Replacements in an antibody Fv against the sulfur carrier protein TusA

Target, TusA from Enterobacterales: MILNLIGLRCPEPIMVIRKTIRNIKKNEKILVLSDDPATKRDIPNFCYFMEHQLLKHEITIKPYRFLLKKGL

Starting Fv, with each chain numbered sequentially: VH: QVQLVQSGAELKKPGSSVKVSCKASGYTFSTDDINWVKQAPGQGLEWIGRIDLELDTLHYNQDFKDKATLTVDKSTNTAYMELSSLRSEDTAVYYCARKEDDEISDWGQGTLVTVSS VL: DIQMTQSPSTLSASVGDRVTITCKASENVLYYVSWYQQKPGKAPKLLIYGAKRLHTGVPSRFSGSGSGTDFTLTISSLQPDDFATYYCGQTYIDPYTFGQGTKVEVK

This is the structural model for those sequences.
């Protein structure tokens, strides 16, 4: 699943991710695309503290990419 | 059991090239990054680059962009690093390392490349 | 590039000592710090990831703490097997970078 959040700004990216994660199955992967600089910090922190797996992150060049897996 | 088995030590002349292999087993090769790290004699660790097999992307440390070429053969679960135009400062142990769940967890045994004139 | 500065460079200790090694990042790396142990002639071995999370099979005397720019590896009671060189490394942003290392040696 690809979740395109380009153009959204804090706090909207996290709100959309949280809503999307509620509606998917355990172990499903989401590739998140974003361009808000706040997401470089907010998405990894969301995954870390909410115990969802952040499998990969790419934040050097826009759009930023985050590969998430719904928690165990 | 996850294993990364690297090719053996190489003795090379300046100006030549070398290709180091890293054969992976014990996990799903196509989902993780393979990283390459240099450790010169008596020195610390220096990241060369990584190849992301799932997102199909390739990343280099700028310092190695013209020195190292990273490739993968998915049919043999083997990663390769080729070093070109070898010089004495390229003498080092080179490690491949698996990045799983956004962390570098498993390392190969290392390959010593010695460049002598 | 994010620079990782470890201290001390060398540490003399005895079995049973509490050992503390610090690592400072030049920029915020969130929790993307790992700690590695390396013995002569061997590959690095992961001890701690995500700043504080213990890797599978690593003894509980190892612990990590910190976030942002300041990180600490602690060995609560040094054992003979713990004499080695320790590295911190960050994987937040390319290029990935490592500290210069801390050699823990017998007093």
């Amino acid at each position: 699943m690809i979740l395109n959040l380009i153009g959204l700004r804090c706090p909207e990216p996290i709100m959309v991710i949280r809503k999307t994660i509620r509606n998917i199955k355990k172990n499903e992967k989401i590739l998140v695309l974003s361009d808000d600089p706040a997401t470089k910090r907010d998405i990894p922190n969301f995954c870390y503290f909410m115990e969802h797996q952040l499998l990969k992150h790419e934040i050097t060049i826009k759009p930023y990419r985050f590969l998430l897996k719904k928690g165990l | 059991q996850v294993q990364l088995v690297q090719s053996g030590a190489e003795l090379k002349k300046p100006g030549s090239s070398v290709k180091v292999s890293c054969k992976a087993s014990g996990y799903t090769f196509s989902t993780d990054d393979i990283n390459w790290v240099k450790q010169a004699p008596g020195q610390g660790l220096e990241w060369i680059g990584r190849i992301d097999l799932e997102l199909d992307t390739l990343h280099y440390n700028q310092d190695f962009k013209d020195k190292a070429t990273l490739t993968v053969d998915k049919s043999t679960n083997t990663a390769y690093m080729e070093l070109s135009s070898l010089r004495s400062e390229d003498t080092a142990v080179y490690y491949c390392a698996r990045k799983e769940d956004d962390e570098i967890s498993d390392w190969g045994q290392g390959t010593l490349v010695t460049v002598s004139s | 590039d994010i620079q990782m500065t470890q201290s001390p460079s060398t540490l003399s200790a005895s079995v049973g000592d509490r050992v503390t090694i610090t690592c400072k990042a030049s920029e915020n790396v969130l929790y993307y710090v790992s700690w590695y142990q390396q013995k002569p002639g061997k590959a690095p071995k992961l001890l701690i990831y995500g700043a504080k999370r213990l890797h599978t099979g690593v003894p509980s005397r190892f612990s990590g703490s910190g976030s942002g720019t300041d990180f600490t590896l602690t060995i609560s009671s040094l054992q003979p097997d713990d004499f080695a060189t320790y590295y911190c490394g960050q994987t937040y942003i390319d290029p990935y970078t490592f500290g210069q290392g801390t050699k823990v040696e017998v007093k």

All structures and changes in binding described here were computed, and none was measured.

1. The first variant was heavy D33->R/D102->N. Heavy D33 had formed a salt bridge with target K56, while D102 had lain against target L55 and K56 and hydrogen-bonded to L55 and H57. Computed binding went down sharply, so the starting design remained the running best. R33 rested against target L55, and N102 bonded to the backbone of target L54. Other links to K56 vanished too, suggesting that this lysine was poorly served by swapping an acidic partner for a positive one.

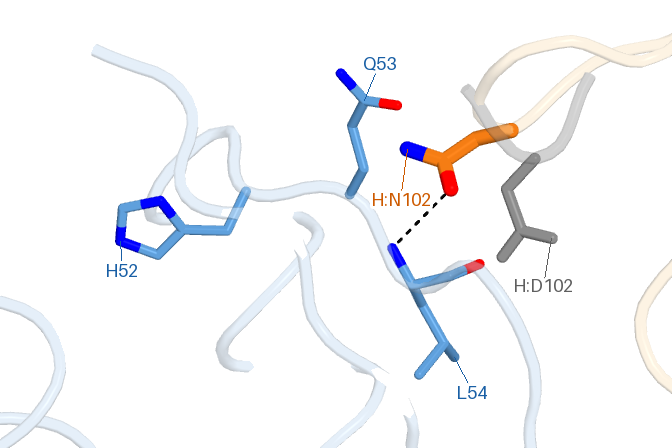
Heavy D102->N near target H52, Q53 and L54, with the old binder overlaid on the new pose (old side chain gray, new orange, target blue). In every panel, a dashed line is a polar contact in that particular model; the text goes by what most predictions agree on, which may be fewer bonds.

2. In heavy T31->D/D52->V, T31 had bonded through its backbone to target K56, and D52 had paired with that lysine while sitting close to target E58. The calculation favored the variant, which became the running best. D31 kept the backbone bond, and V52 lay against K56. Relieving repulsion from E58 may have outweighed the lost salt bridges, though neither replacement was tested alone.

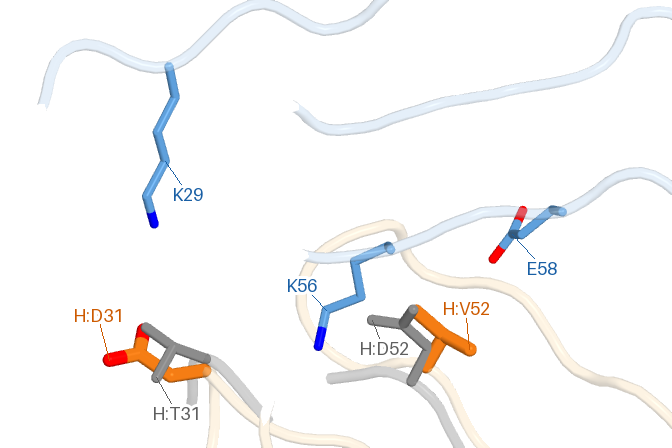
Heavy D52->V and T31->D with target K29, K56 and E58.

3. Light L30->I/Y92->D changed a leucine that had touched target R41 and P44, and a tyrosine that had bonded to target H57 and the K40 backbone while covering I59. The pair was predicted to be severely damaging and was dropped. I30 retained only R41. D92 gained a salt bridge to R41 and still bonded to H57, but lost K40 and I59. The new charge pair apparently could not make up for the reduced coverage.

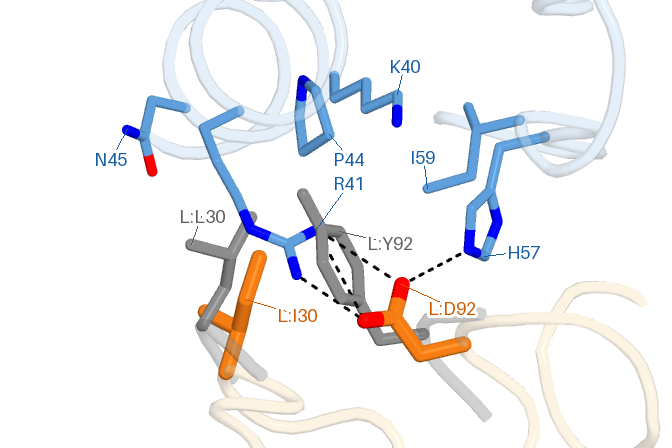
Light Y92->D and L30->I with target K40, R41, P44, N45, H57 and I59.

4. Next came heavy L55->M/light I93->V. The leucine had rested on target K56 and E58, and the isoleucine on target I59. Computed binding fell, leaving variant 2 as the running best. M55 additionally reached target R65 and V93 still met I59, but light D94 no longer leaned on target T60. A looser fit of CDR-L3 was one possible cause.

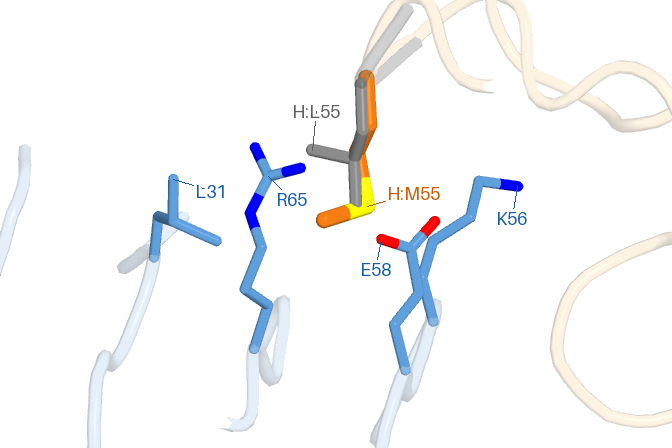
Heavy L55->M with target L31, K56, E58 and R65.

5. Light L30->M/Y92->T returned to the leucine beside target R41 and P44 and the tyrosine spanning target K40, H57 and I59. The calculation strongly disfavored it, and it was discarded. The complex could not be modelled reliably, so no new contacts could be read. Together with variant 3, this suggested that at least one of the original side chains mattered greatly.

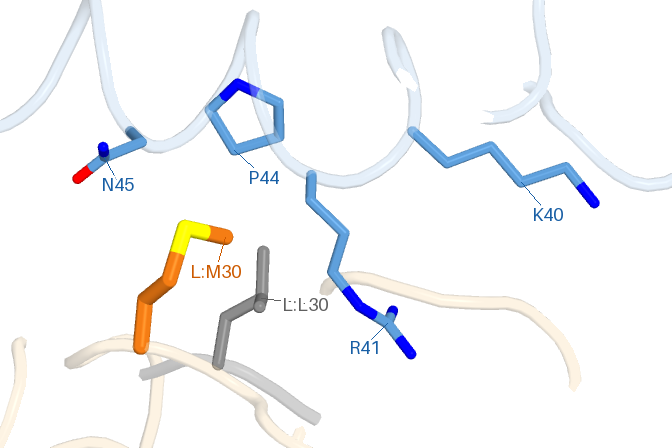
Light L30->M with target K40, R41, P44 and N45.

6. In heavy D102->F/light Y32->N, the aspartate had hydrogen-bonded to target H57, and the tyrosine had lain against target P44 and H57. Predicted binding dropped steeply, and neither replacement was kept. The binder shifted, with F102 against target C47 and Y48, N32 lacking a consistent partner, and heavy D31, D33 and V52 losing target K56. Adding a ring in one loop while removing one from another probably disturbed the seating.

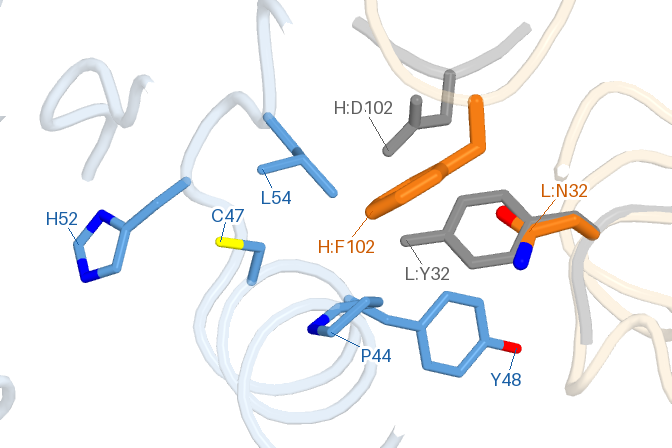
Heavy D102->F and light Y32->N with target P44, C47, Y48, H52 and L54, the old binder overlaid on the new pose.

7. Heavy T57->S/light I93->D replaced a threonine that had touched and hydrogen-bonded to target E58, and an isoleucine next to target I59. This was predicted to be advantageous and became the running best. S57 preserved the bond to E58, while D93 stayed against I59 and added a hydrogen bond to target T60. Heavy L55 also gained a backbone bond to target R65, and heavy D101 met target L55. The added bonds plausibly helped, but the credit could not be divided between the replacements.

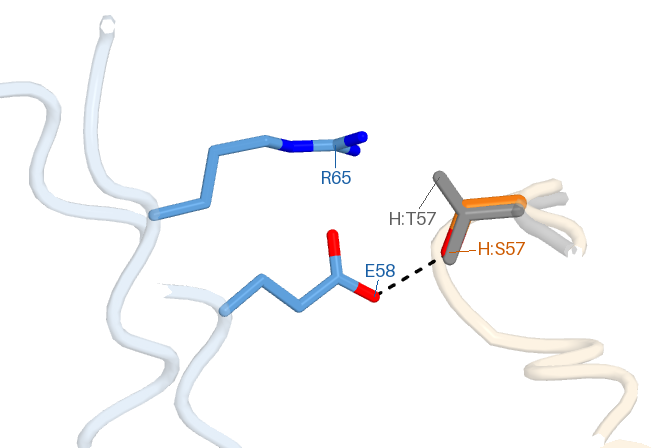
Heavy T57->S with target E58 and R65.

8. The next variant was heavy D32->Y/L55->I. D32 had only grazed target K56, whereas L55 had contacted target L31, K56 and E58 and bonded through its backbone to R65. It was heavily disfavored by the calculation and set aside. Y32 found no lasting partner, I55 merely brushed K56 and R65, and heavy S57 lost its bond to E58. Branching near the backbone may have spoiled the fit of CDR-H2, although the tyrosine could also have contributed.

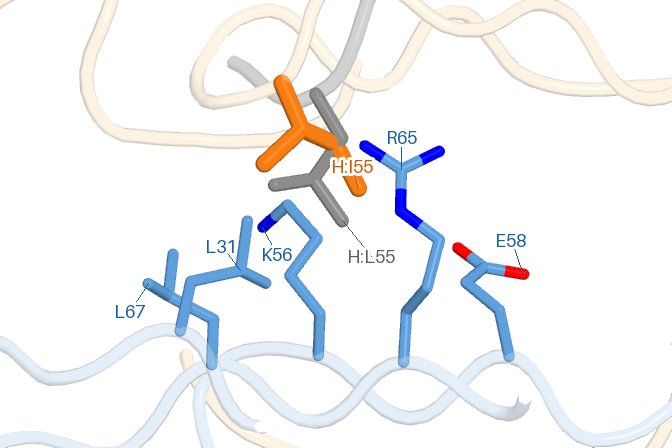
Heavy L55->I with target L31, K56, E58, R65 and L67.

9. Light Y31->W was a single replacement of a CDR-L1 tyrosine that had rested against target Y48. Computed binding went up, making this the running best. The tryptophan touched target P44 and N45 as well as Y48. Its larger ring system likely covered more of the helix face, where proline and tyrosine offer good surfaces for an aromatic partner.

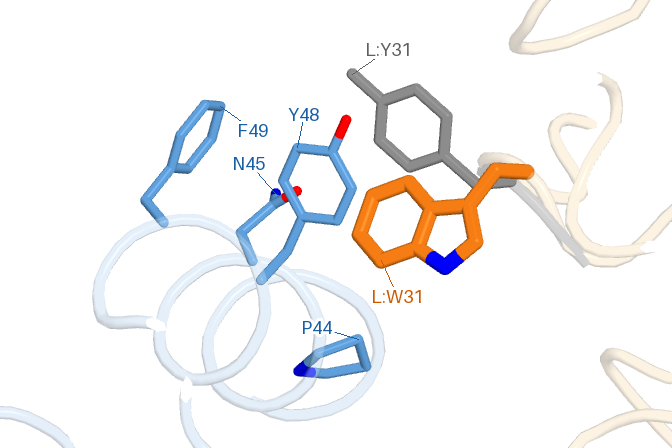
Light Y31->W with target P44, N45, Y48 and F49.

10. Heavy L55->W/light D94->T altered the leucine that had touched target K56 and bonded to R65, and an aspartate that had leaned on and bonded to target T60. The pair was predicted to be damaging and was not retained. W55 spread across target L31, K56, E58, R65 and L67, and T94 still bonded to T60. However, heavy V52 lost target K56 and heavy E54 lost its salt bridge to target K29, so the bulky ring may have displaced its neighbors.

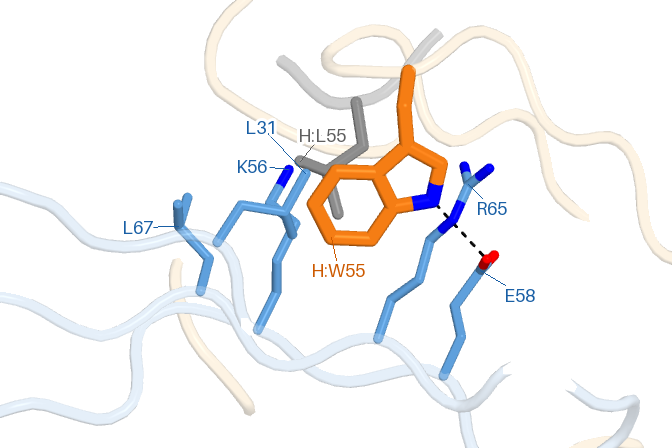
Heavy L55->W with target L31, K56, E58, R65 and L67.

11. In heavy L55->M/light R53->H, the leucine had again contacted target K56 and R65, while the arginine had only skimmed target Y48. The variant was predicted to be tolerated, without a gain, so variant 9 stayed the running best. M55 touched K56, E58 and R65 and kept the backbone bond, and H53 had no regular contact. Flexible methionine seemed able to stand in for leucine, hinting that the loss in variant 4 came from light V93, though the backgrounds differed.

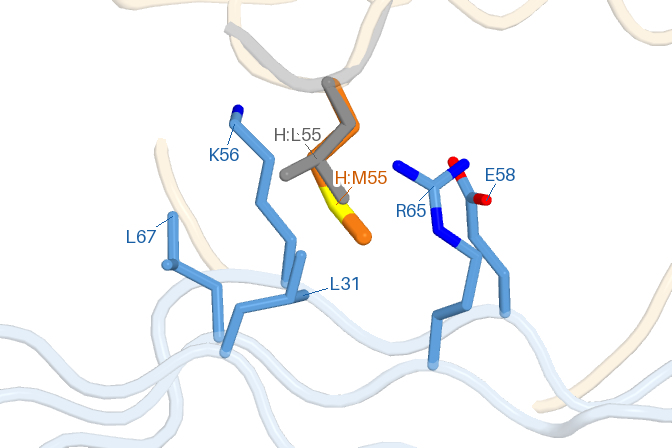
Heavy L55->M with target L31, K56, E58, R65 and L67.

12. Heavy R50->T/light L30->D replaced an arginine at the fringe of target H57 and E58, and the leucine against target R41 and P44. Computed binding fell a long way, and the variant was dropped. No dependable binding geometry emerged. Losing nonpolar contact with P44 was a possible cause, but the arginine's share remained unknown.

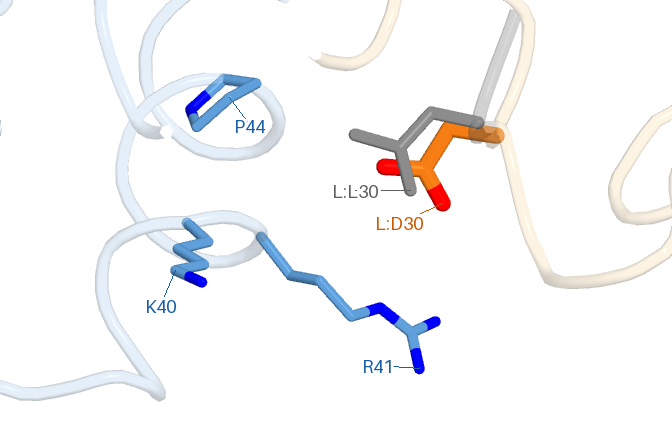
Light L30->D with target K40, R41 and P44, the variant overlaid on the earlier design's pose.

13. Heavy R50->I/light N28->R involved marginal contacts, the arginine's with target H57 and E58 and the asparagine's with target R41. The calculation disfavored the pair, and the running best was unchanged. Neither new side chain engaged the target consistently, and the contacts did little to explain the result. Less positive charge near E58, or more near R41, might have mattered.

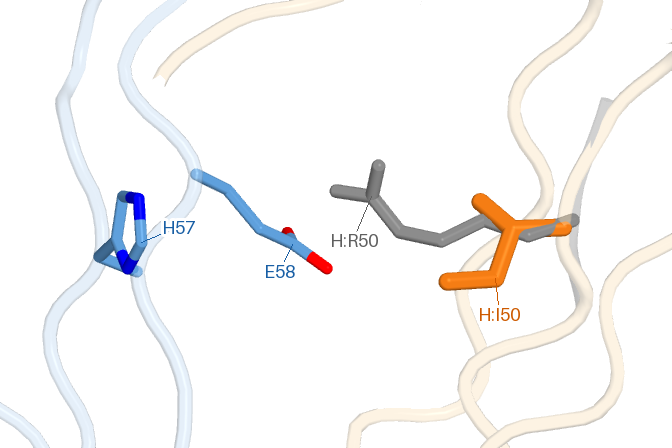
Heavy R50->I with target H57 and E58.

14. In heavy H59->Y/light Y32->T, the histidine had touched and hydrogen-bonded to target E58, and the tyrosine had lain against target H57. This was predicted to be highly damaging and was not kept. Y59 touched E58 without bonding, T32 had no stable contact, and heavy S57 switched from E58 to target R65. Heavy R50 gained a salt bridge to E58, apparently too little to offset the lost hydrogen bonds and ring contact.

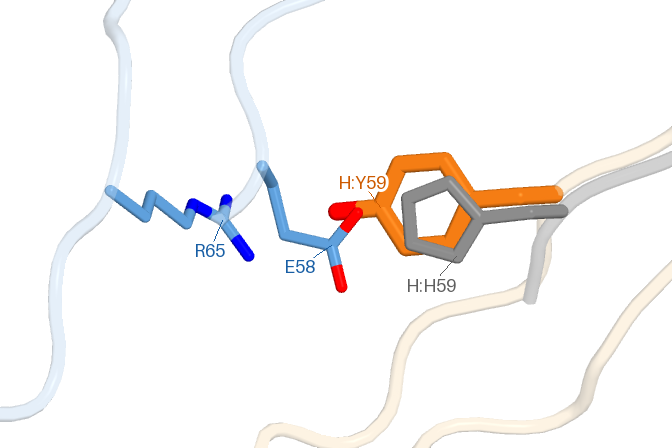
Heavy H59->Y with target E58 and R65.

15. Heavy S57->M replaced only the serine that had hydrogen-bonded to target E58. Computed binding went down, so the serine stayed. Methionine lay against target E58 and R65 without that bond, heavy L55 lost its backbone bond to R65, and heavy D33 and light D94 ended up near the like-charged E58. The position seemed to need a small hydroxyl side chain, as both threonine and serine had provided.

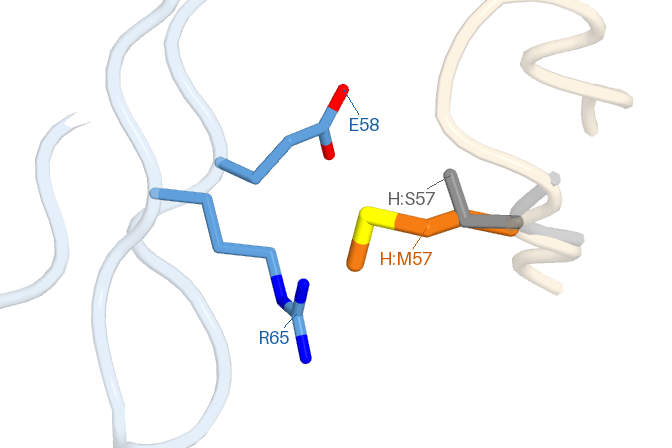
Heavy S57->M with target E58 and R65.

16. Heavy D102->S changed a CDR-H3 aspartate that by then had only a faint contact with target L54. Predicted binding was essentially unchanged, and the replacement was not adopted. S102 had no persistent partner, while heavy D101 gained a hydrogen bond to target Q53. The aspartate thus appeared dispensable here, so its removal alone probably did not explain variants 1 and 6.

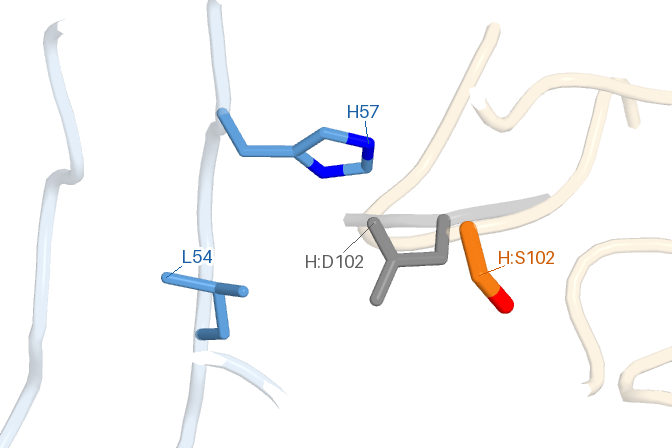
Heavy D102->S with target L54 and H57.

17. Heavy L55->R put a charge in place of the leucine that had touched target K56 and bonded through its backbone to R65. The calculation disfavored it by a wide margin, and the leucine was retained. R55 formed a salt bridge with target E58 but sat against the positive R65. Heavy D33 and V52 lost target K56, and heavy E54 lost target K29. Repulsion and the disrupted neighboring contacts likely cost more than the new pairing returned.

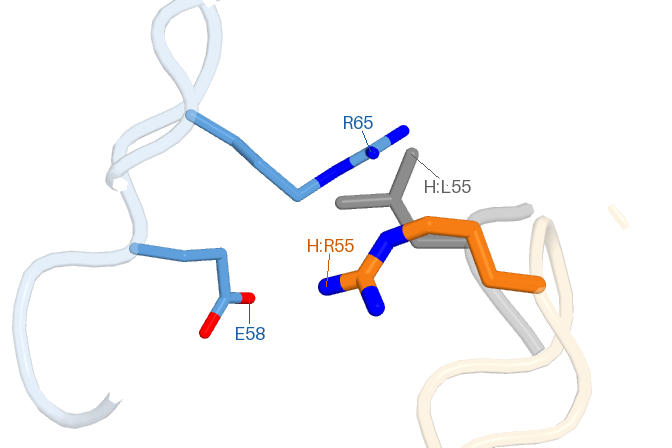
Heavy L55->R with target E58 and R65, the old binder overlaid on the new pose.

The best design overall was variant 9, carrying heavy T31->D/D52->V/T57->S and light Y31->W/I93->D. Its predicted binding was far better than that of the starting design, and its interface was modelled with confidence.

Final sequences: VH: QVQLVQSGAELKKPGSSVKVSCKASGYTFSDDDINWVKQAPGQGLEWIGRIVLELDSLHYNQDFKDKATLTVDKSTNTAYMELSSLRSEDTAVYYCARKEDDEISDWGQGTLVTVSS VL: DIQMTQSPSTLSASVGDRVTITCKASENVLWYVSWYQQKPGKAPKLLIYGAKRLHTGVPSRFSGSGSGTDFTLTISSLQPDDFATYYCGQTYDDPYTFGQGTKVEVK

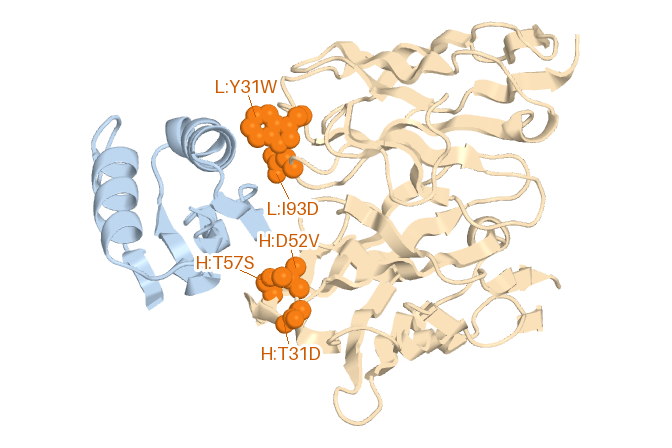
The final complex, with the target pale blue, the binder pale orange and side chains that differ from the start as orange spheres.

Along the target's strands, the predictions favored acidic partners for the lysines, with heavy D33 at target K56 and heavy E54 at target K29. They also favored nonpolar contact with K56 from heavy V52 and L55, the latter apparently replaceable by methionine. Target E58 was best served by hydrogen-bond donors, heavy S57 and H59, and target T60 by the aspartates at light 93 and 94. On the helix and around target H57 and I59, the preferred designs kept light L30 against R41 and P44, W31 over P44, N45 and Y48, Y32 against H57, and Y92 spanning K40, H57 and I59. Several of these preferences rested on paired replacements.

The predictions argued against arginine at heavy 55 and methionine at heavy 57, and, less directly, against acids crowding target E58, isoleucine or tryptophan at heavy 55, replacing heavy R50 or light L30, and shrinking light Y32 or Y92. A new salt bridge or a wider footprint generally went unrewarded when it came at the expense of the existing contacts around target K56, E58 and I59.